# Side-chain requirements of a nanobody designed against an anti-sigma factor antagonist

The target was an anti-sigma factor antagonist from Candidatus Omnitrophota.

Target sequence: MHVAITEHSGVTVINIKGDIDINNSPEMKKFFDQVVREKRDKVLINLELVDYVDSSGLATLVEIYKKLRVYGGKLKLAKLSLKVKGLFEITKLNKLFDIVETESELYNFS

Starting nanobody (numbered sequentially, not by an antibody scheme): QVQLVETGGGLVQPGGSLRLSCTASGFSIRYSVLTWYRQAPGKQRELVAVIIDENSYINYTDSVRGRFTISRDNTKNMVYLQMNSLKPEDTAVYYCNVYNLESWGQGTQVTVSS

Computed backbone of the complex, before any changes:
């Protein structure tokens, strides 16, 4: 698993590549905690290159969502693969998260 | 030899309660997304409840919210469904499952009738 944080038009972009599971979700959480400590108000997690997420990975995503809401930060998840999208639909996480697909939606946090 | 065995079903009057159990073998449920589904005769199988873990995310289909409680015991490799205030529309065969697992158990029949 690889994580890179970039900036685009005032949006903090967390780019994740590879599977998310118990073996690497603690590392991902360190990046998420850094973003929260910095009180970033617009966060986009790019999941385009993620084909698998286990329950520890899902829990870590829910955690950053909850932590951002504490100070009014906003979270988007972008470009879910078909497998990950199916997981979000069955868990109803697609109703919790703001999930976006198109380029026009990625950076518009109005 | 992955197996899921559902138990705890039965005949109950409206307003009654049942506790369903699902024993998993051949794999550990510890890092799995766990679900309960149900299927009434002539209907499609529908999601009832999902648990990621007890501390972060549990969700229910709207018709059972507030009446059913999903839980897990990772030490015993089991998942549970507590069903309270049962209604005739809850009559179905109930199945547990693990996300991405293609194997299903036989299910356990729940019948709610007066």
């Amino acid at each position: 698993m690889h994580v890179a944080i970039t900036e685009h038009s005032g949006v903090t972009v967390i780019n994740i590549k590879g599977d998310i599971d118990i073996n690497n979700s603690p590392e991902m959480k360190k990046f998420f905690d850094q973003v929260v400590r910095e009180k970033r108000d617009k966060v986009l997690i790019n999941l385009e290159l993620v084909d698998y997420v286990d329950s520890s990975g899902l829990a870590t995503l829910v955690e950053i969502y909850k932590k951002l809401r504490v100070y009014g930060g906003k979270l988007k998840l972008a470009k879910l693969s078909l497998k990950v999208k199916g997981l979000f639909e069955i868990t109803k996480l697609n109703k919790l998260f703001d999930i976006v697909e198109t380029e026009s939606e990625l950076y518009n946090f109005s | 030899q992955v197996q899921l065995v559902e138990t705890g079903g039965g005949l109950v009057q409206p307003g009654g309660s049942l506790r369903l159990s699902c024993t998993a073998s051949g794999f550990s449920i510890r890092y799995s997304v766990l679900t309960w589904y149900r299927q009434a005769p002539g209907k499609q199988r529908e999601l009832v409840a999902v648990i990621i873990d007890e501390n972060s995310y549990i969700n229910y289909t709207d018709s059972v919210r507030g009446r059913f409680t999903i839980s897990r015991d990772n030490t015993k490799n089991m998942v549970y469904l507590q069903m309270n205030s049962l209604k005739p529309e809850d009559t179905a065969v109930y199945y547990c499952n693990v996300y991405n697992l293609e194997s299903w158990g036989q299910g356990t029949q729940v019948t709610v009738s007066s």

Every structure and binding outcome below was computed, and none was measured.

## 1. Position 57

The first variant changed Y to N at position 57, in the binder's CDR2. Its predicted binding was worse than that of the starting sequence, which remained the working design.

Y57 had rested against target T91, L93 and L96 and formed hydrogen bonds to the backbone of T91 and K92. With asparagine, the complex could not be modelled reliably. A short, polar side chain probably covered the target's leucines poorly.

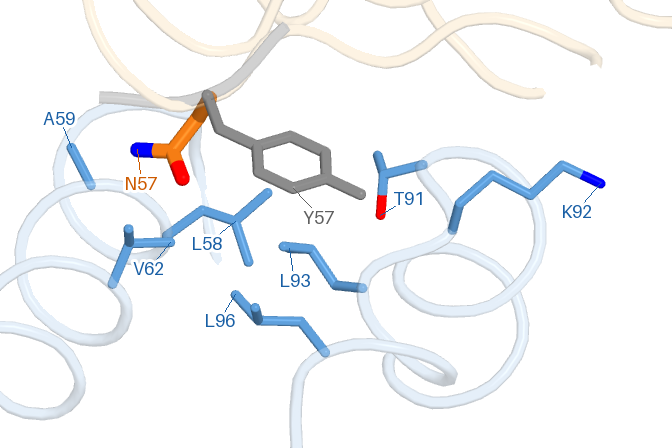
Y to N at position 57, overlaid on the earlier pose near target T91, K92, L93 and L96, with the old side chain gray, the new one orange and target residues blue. Dashes in these pictures mark polar contacts in a single prediction; the text counts only contacts that most of the models share.

## 2. Positions 31, 52, 56 and 99

This variant combined Y to V at position 31 (CDR1), I to V at position 52 and S to T at position 56 (CDR2), and Y to L at position 99 (CDR3). The set roughly matched the working design in predicted binding and was not carried forward.

The binder shifted on the target. V31 lost the tyrosine's contact with target I22 and the backbone hydrogen bonds to S55. L99 lay against target L87 and T91, without the tyrosine's hydrogen bonds to the backbone of K83 and L87. Meanwhile, binder V52 met target A59 and V62, and T56 met V62, Y65 and K66. Binder V33 also reached target L58, and Y57 bonded to the backbone of L93. Gains and losses may have cancelled.

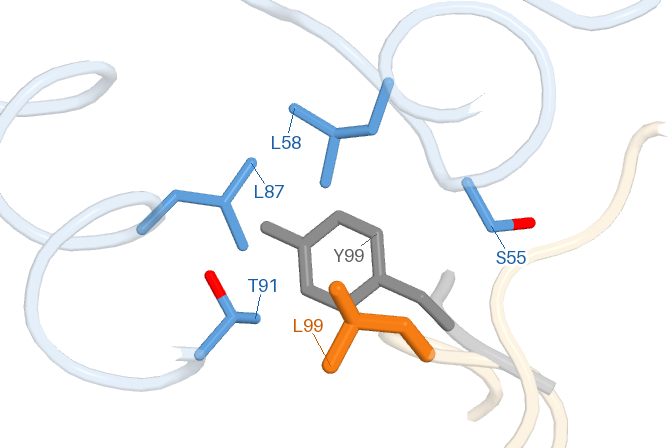
Y to L at position 99, with the old binder overlaid on the new pose near target S55, L58, L87 and T91.

## 3. Positions 31, 32, 56 and 99

The substitutions were Y to F at position 31, S to T at position 32, S to R at position 56 and Y to W at position 99. Binding was predicted to weaken relative to the working design, which was retained.

No dependable structure emerged. Previously, binder S32 had only grazed target S55, S56 had touched target A59 and bonded through its backbone to K66, and Y99 had lain against G86, L87 and I90. The set removed both tyrosine hydroxyls and put a long, charged side chain near target A59, but no single change could be blamed.

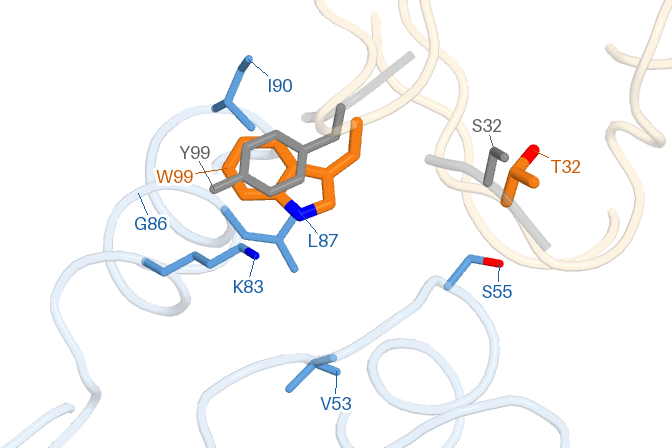
Y to W at position 99 and S to T at position 32, with target V53, S55, K83, G86, L87 and I90.

## 4. Positions 31, 56, 57 and 99

With Y to G at position 31, S to P at position 56, Y to R at position 57 and Y to E at position 99 in place, the binder was predicted to underperform the working design. The substitutions were discarded.

The binder's placement became uncertain. Its tyrosines had covered target I22, L87, I90 and L93, and glycine or charged residues would be expected to suit these nonpolar surfaces poorly. Proline also restricts the backbone. These effects could not be separated.

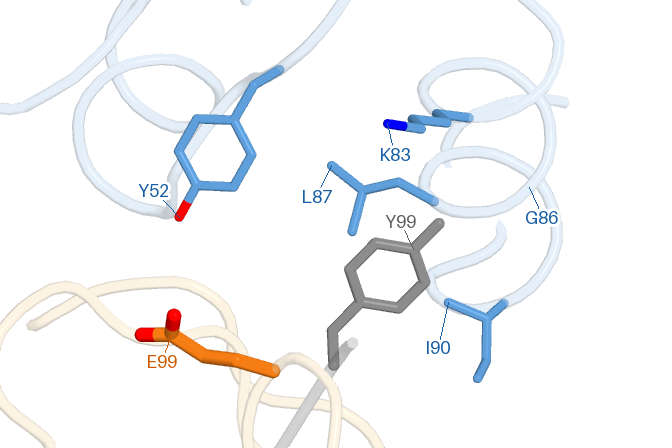
Y to E at position 99, overlaid on the earlier pose near target Y52, K83, G86, L87 and I90.

## 5. Positions 33, 52, 57 and 99

Carrying V to I at position 33, I to V at position 52, Y to M at position 57 and Y to W at position 99, the binder was greatly improved in predicted binding. It became the working design.

The pose shifted. In CDR1, I33 kept the valine's contacts with target S55 and L87 and added D54 and L58. Binder V52 still met target S55 and L58 but exchanged A59 and L93 for T91. M57 retained only the contact with target L93, while W99 lay against target Y52, K83 and L87. Both replaced tyrosines took their hydrogen bonds with them, yet binder N59 now bonded to the backbone of target I90 and touched T91, and V50 gained contact with I90.

A better fit of nonpolar side chains plausibly outweighed the lost bonds. The credit belonged to the set, since V52 and W99 had each appeared earlier in combinations that brought no gain.

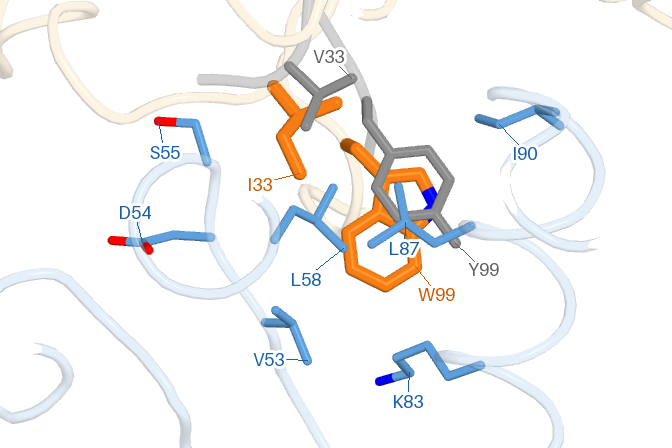
Y to W at position 99 and V to I at position 33, with target V53, D54, S55, L58, K83, L87 and I90.

## 6. Position 31

Predicted binding after Y to E at position 31 was far worse than that of the working design, and the tyrosine was kept.

Y31 had covered target I22 while its backbone bonded to S55. The glutamate variant yielded no trustworthy complex. Losing the ring probably mattered, and a negative charge near target D54 may have added repulsion.

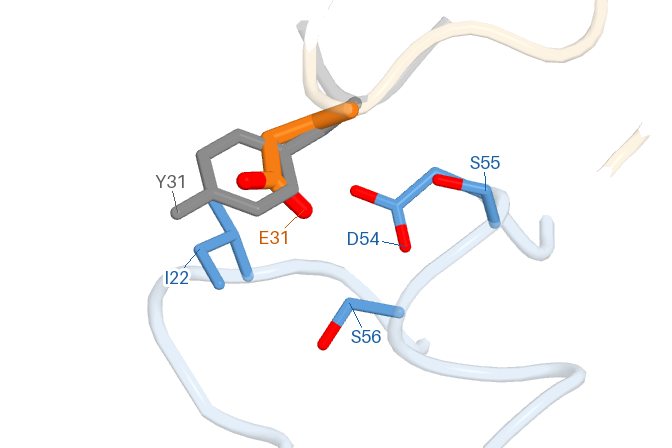
Y to E at position 31, with target I22, D54, S55 and S56.

## 7. Positions 30, 33, 50 and 99

This variant comprised R to K at position 30, I to Y at position 33, V to A at position 50 and W to F at position 99. The set fell far below the working design in predicted binding and was dropped.

No reliable pose was obtained. Binder R30 had been peripheral, but the other positions lay well within the interface. Tyrosine may have crowded the space I33 filled between target S55, L58 and L87. Alanine offered less surface to target I90 and T91, as did phenylalanine to Y52, K83 and L87. Their individual effects remained unknown.

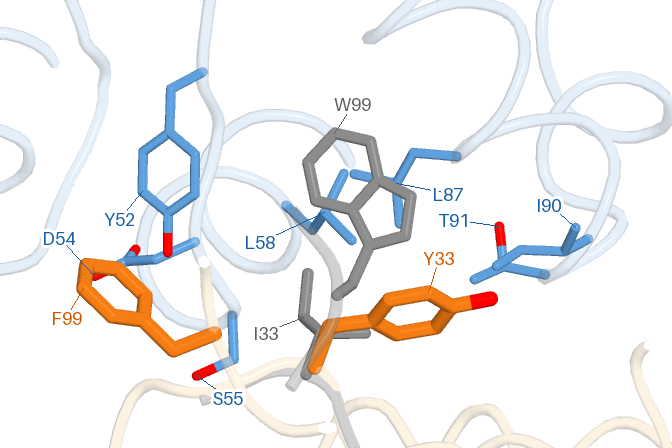
W to F at position 99 and I to Y at position 33, overlaid on the earlier pose near target Y52, D54, S55, L58, L87, I90 and T91.

## 8. Position 52

The substitution V to S at position 52 weakened predicted binding relative to the working design, so valine stayed.

Binder V52 had sat against target S55, L58 and T91, whereas serine only brushed S55 and L58. Elsewhere, M57 gained contact with target L58, and W99 traded target Y52 for I90. The small, polar serine probably left this site underfilled despite those adjustments.

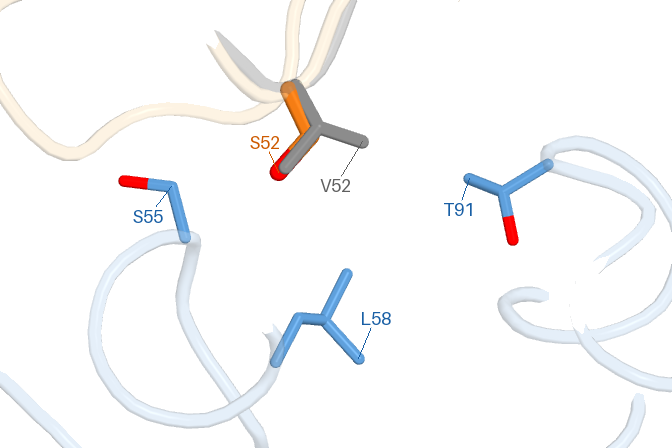
V to S at position 52, with target S55, L58 and T91.

## 9. Position 100

With N to G at position 100, in CDR3, the binder was predicted to outperform the working design and replaced it.

Asparagine had made marginal contact with target Y52 and K83, and glycine remained marginally in touch with K83 alone. The contacts did not explain the gain. Glycine may have allowed a more favorable loop conformation beside binder W99.

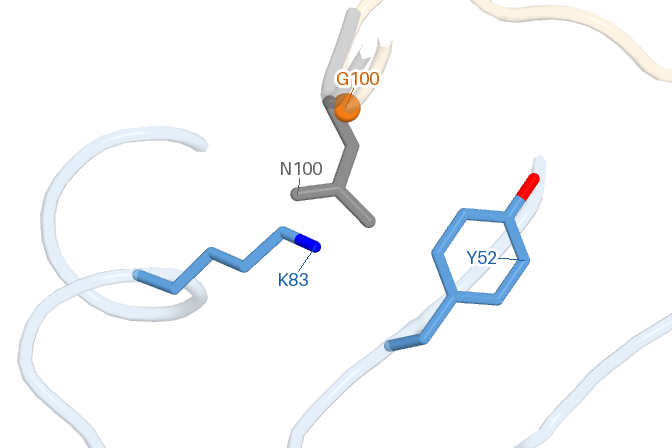
N to G at position 100, with target Y52 and K83.

## 10. Position 31

Carrying Y to G at position 31, the binder was severely impaired in predicted binding relative to the working design, which was kept.

Glycine preserved the hydrogen bond between the binder's backbone and that of target S55, but lost the other bond to S55 and the contact with I22. Binder M57 newly touched target A59. The tyrosine ring therefore seemed important in this pose, covering I22 and perhaps steadying the loop. Valine had been tolerated in variant 2, but alongside other changes and in a shifted pose.

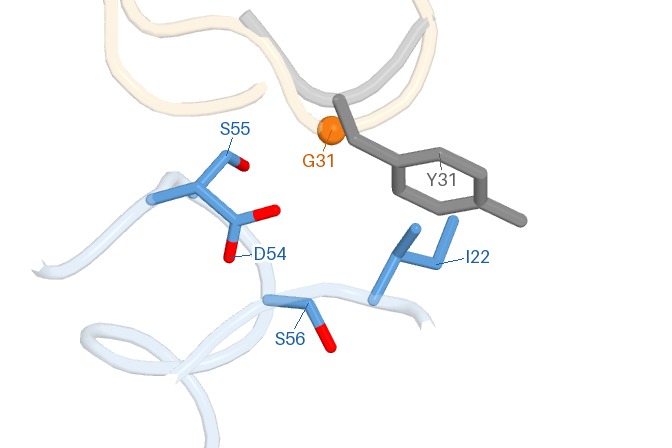
Y to G at position 31, with target I22, D54, S55 and S56.

## 11. Position 59

Binding after N to L at position 59, in CDR2, was predicted to be much poorer than that of the working design. The substitution was rejected.

N59 had bonded to the backbone of target I90 and lain against T91 and K92. With leucine, the binder could not be placed with confidence. Leucine resembles asparagine in shape but has no side-chain group for hydrogen bonding, which suggested that the bond mattered.

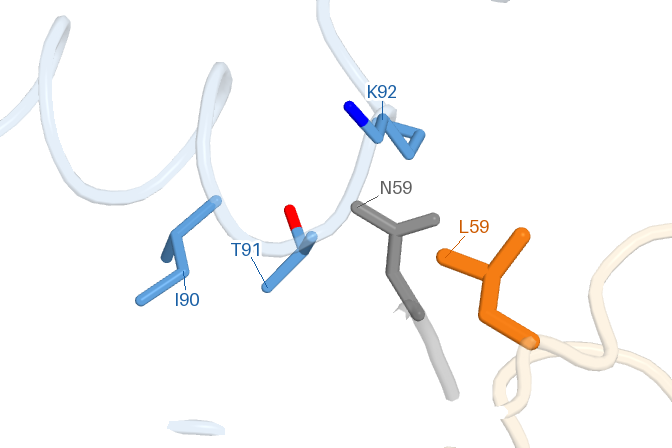
N to L at position 59, with target I90, T91 and K92.

## 12. Positions 31, 32, 35 and 57

This variant joined Y to L at position 31, S to T at position 32, T to N at position 35 and M to R at position 57. The set was predicted to underperform the working design by a wide margin and was not adopted.

The modelled complex was unreliable. Binder S32 and T35 had only skimmed target S55 and I90, respectively. Losing the ring over target I22 and placing a charge beside L93 were plausible causes, although neither was isolated here.

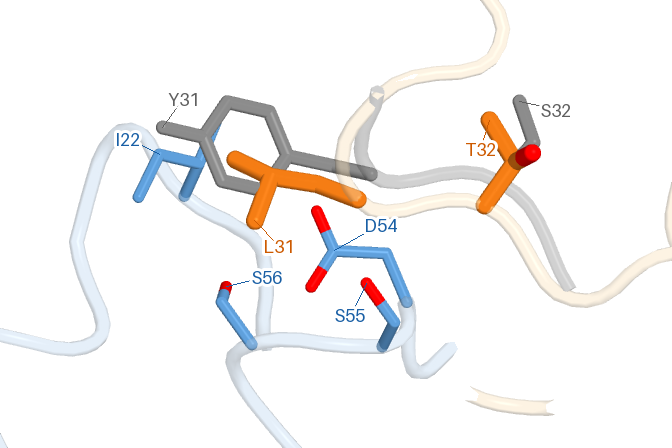
Y to L at position 31 and S to T at position 32, overlaid on the earlier pose near target I22, D54, S55 and S56.

## 13. Position 59

The substitution N to Q at position 59 sharply weakened predicted binding relative to the working design, and asparagine was retained.

Glutamine still lay against target T91 and K92, but the hydrogen bond to the I90 backbone disappeared. It carries the same amide on a chain one carbon longer, so the bond apparently depended on reach as well as chemistry.

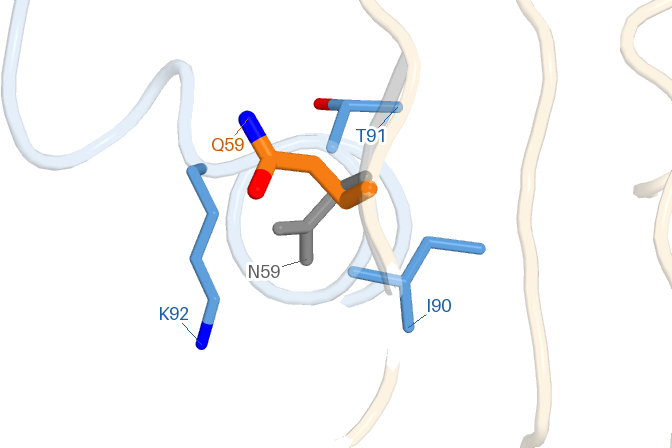
N to Q at position 59, with target I90, T91 and K92.

## 14. Position 32

With S to K at position 32, in CDR1, the binder surpassed the working design in predicted binding. The lysine was carried forward.

Serine had grazed target S55, and lysine grazed both S55 and target Y52. Such light contacts did not account for the improvement. Attraction to the acidic target residues D51 and D54 was conceivable, but no salt bridge was seen.

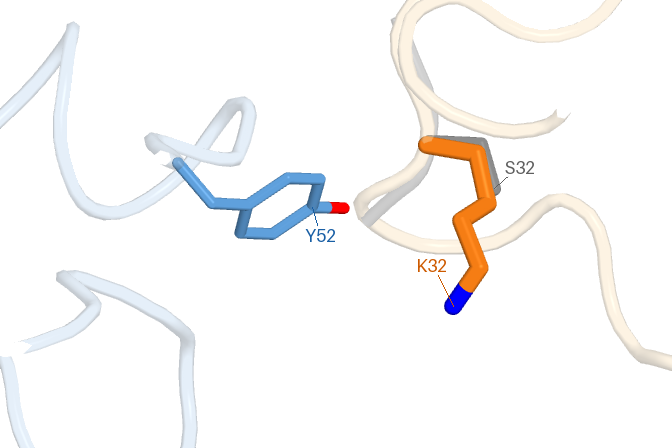
S to K at position 32, with target Y52.

## 15. Positions 31, 35, 59 and 100

Carrying Y to K at position 31, T to N at position 35, N to H at position 59 and G to N at position 100, the binder was far weaker than the working design in predicted binding. None of these was kept.

No credible pose resulted. The set removed the ring over target I22, replaced the asparagine bonded to target I90 and reversed the favorable change at position 100. Earlier single substitutions made each a likely liability, but their shares, and that of binder N35, were unresolved.

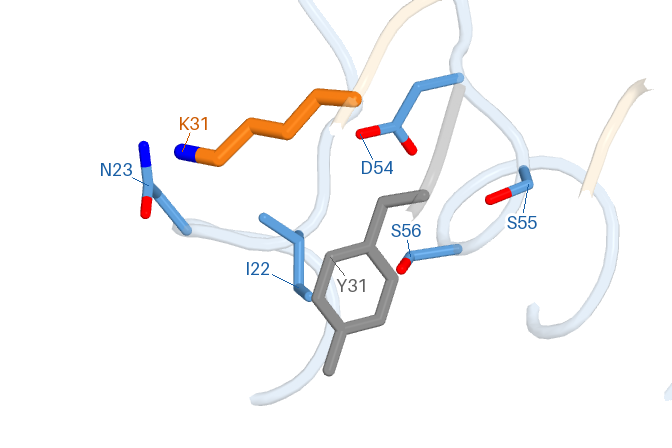
Y to K at position 31, with target I22, N23, D54, S55 and S56.

## 16. Position 59

Predicted binding after N to K at position 59 was much worse than that of the working design, which stood unchanged.

Like glutamine, lysine kept the contacts with target T91 and K92 but lost the bond to the I90 backbone. Repulsion from target K92 may have contributed. However, uncharged replacements had also fared poorly, making the missing bond the simpler explanation.

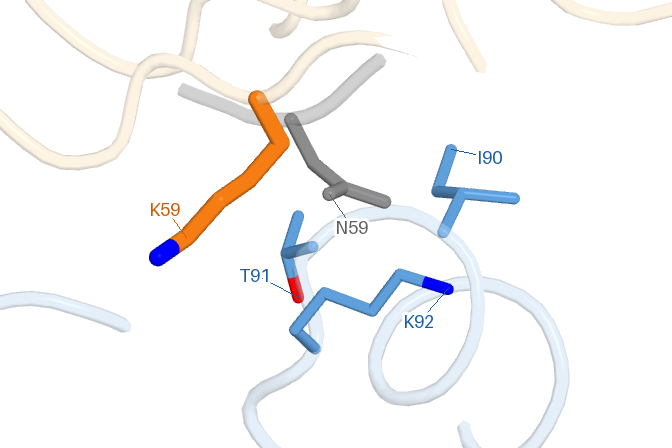
N to K at position 59, with target I90, T91 and K92.

## 17. Position 32

The substitution K to L at position 32 left the binder far behind the working design in predicted binding, and lysine was kept.

K32 had touched target Y52 and S55 only lightly, yet leucine gave no dependable complex. The contacts did not explain so large an effect. Since serine had also supported a pose, this edge of the interface may have preferred a polar residue to a branched, nonpolar one.

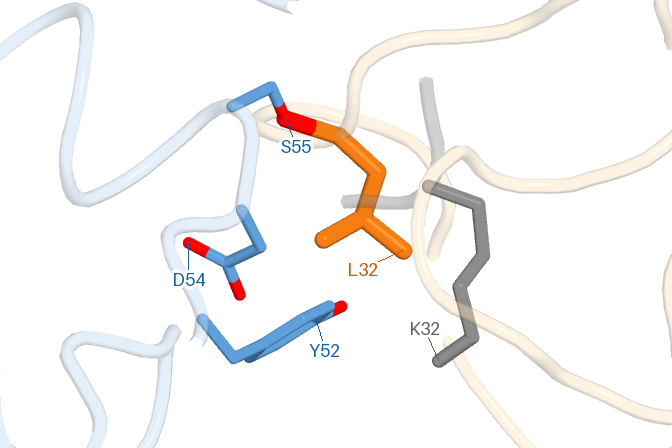
K to L at position 32, with target Y52, D54 and S55.

## The final design and what the target favored

Variant 14 was the best design overall, with a confidently modelled interface and predicted binding far better than that of the starting nanobody. It combined the substitutions of variant 5 with N to G at position 100 and S to K at position 32.

Final sequence: QVQLVETGGGLVQPGGSLRLSCTASGFSIRYKILTWYRQAPGKQRELVAVIVDENSMINYTDSVRGRFTISRDNTKNMVYLQMNSLKPEDTAVYYCNVWGLESWGQGTQVTVSS

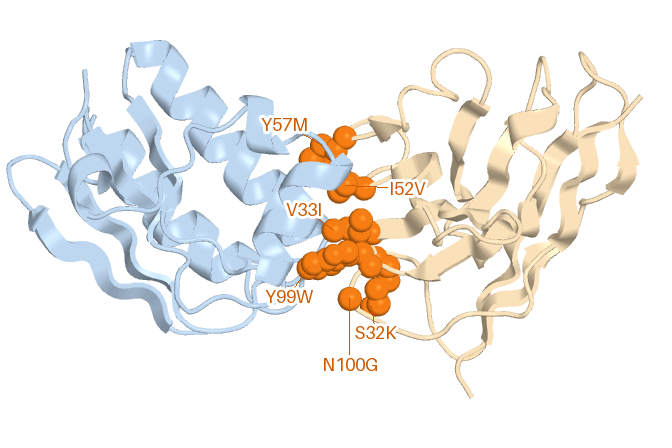
The final complex, with the target pale blue, the binder pale orange and side chains that differ from the start as orange spheres.

The predictions favored nonpolar cover of the target's helical surface around L58, L87, I90 and L93. Binder I33, V52, M57 and W99, supported as a set, supplied it together with V50 and the framework residue L47. Two original residues appeared to anchor this pose: Y31, with its ring on target I22 and its backbone bonded to S55, and N59, with a short amide reaching the backbone of target I90. At the margins, lysine was preferred at binder position 32 and glycine at position 100, for reasons that remained uncertain.

In the binder, the predictions argued against glycine or glutamate at position 31, leucine at position 32, small polar residues at positions 52 and 57, and longer or nonpolar replacements for N59. Above all, they favored well-fitted nonpolar side chains at the center, with Y31 and N59 left intact.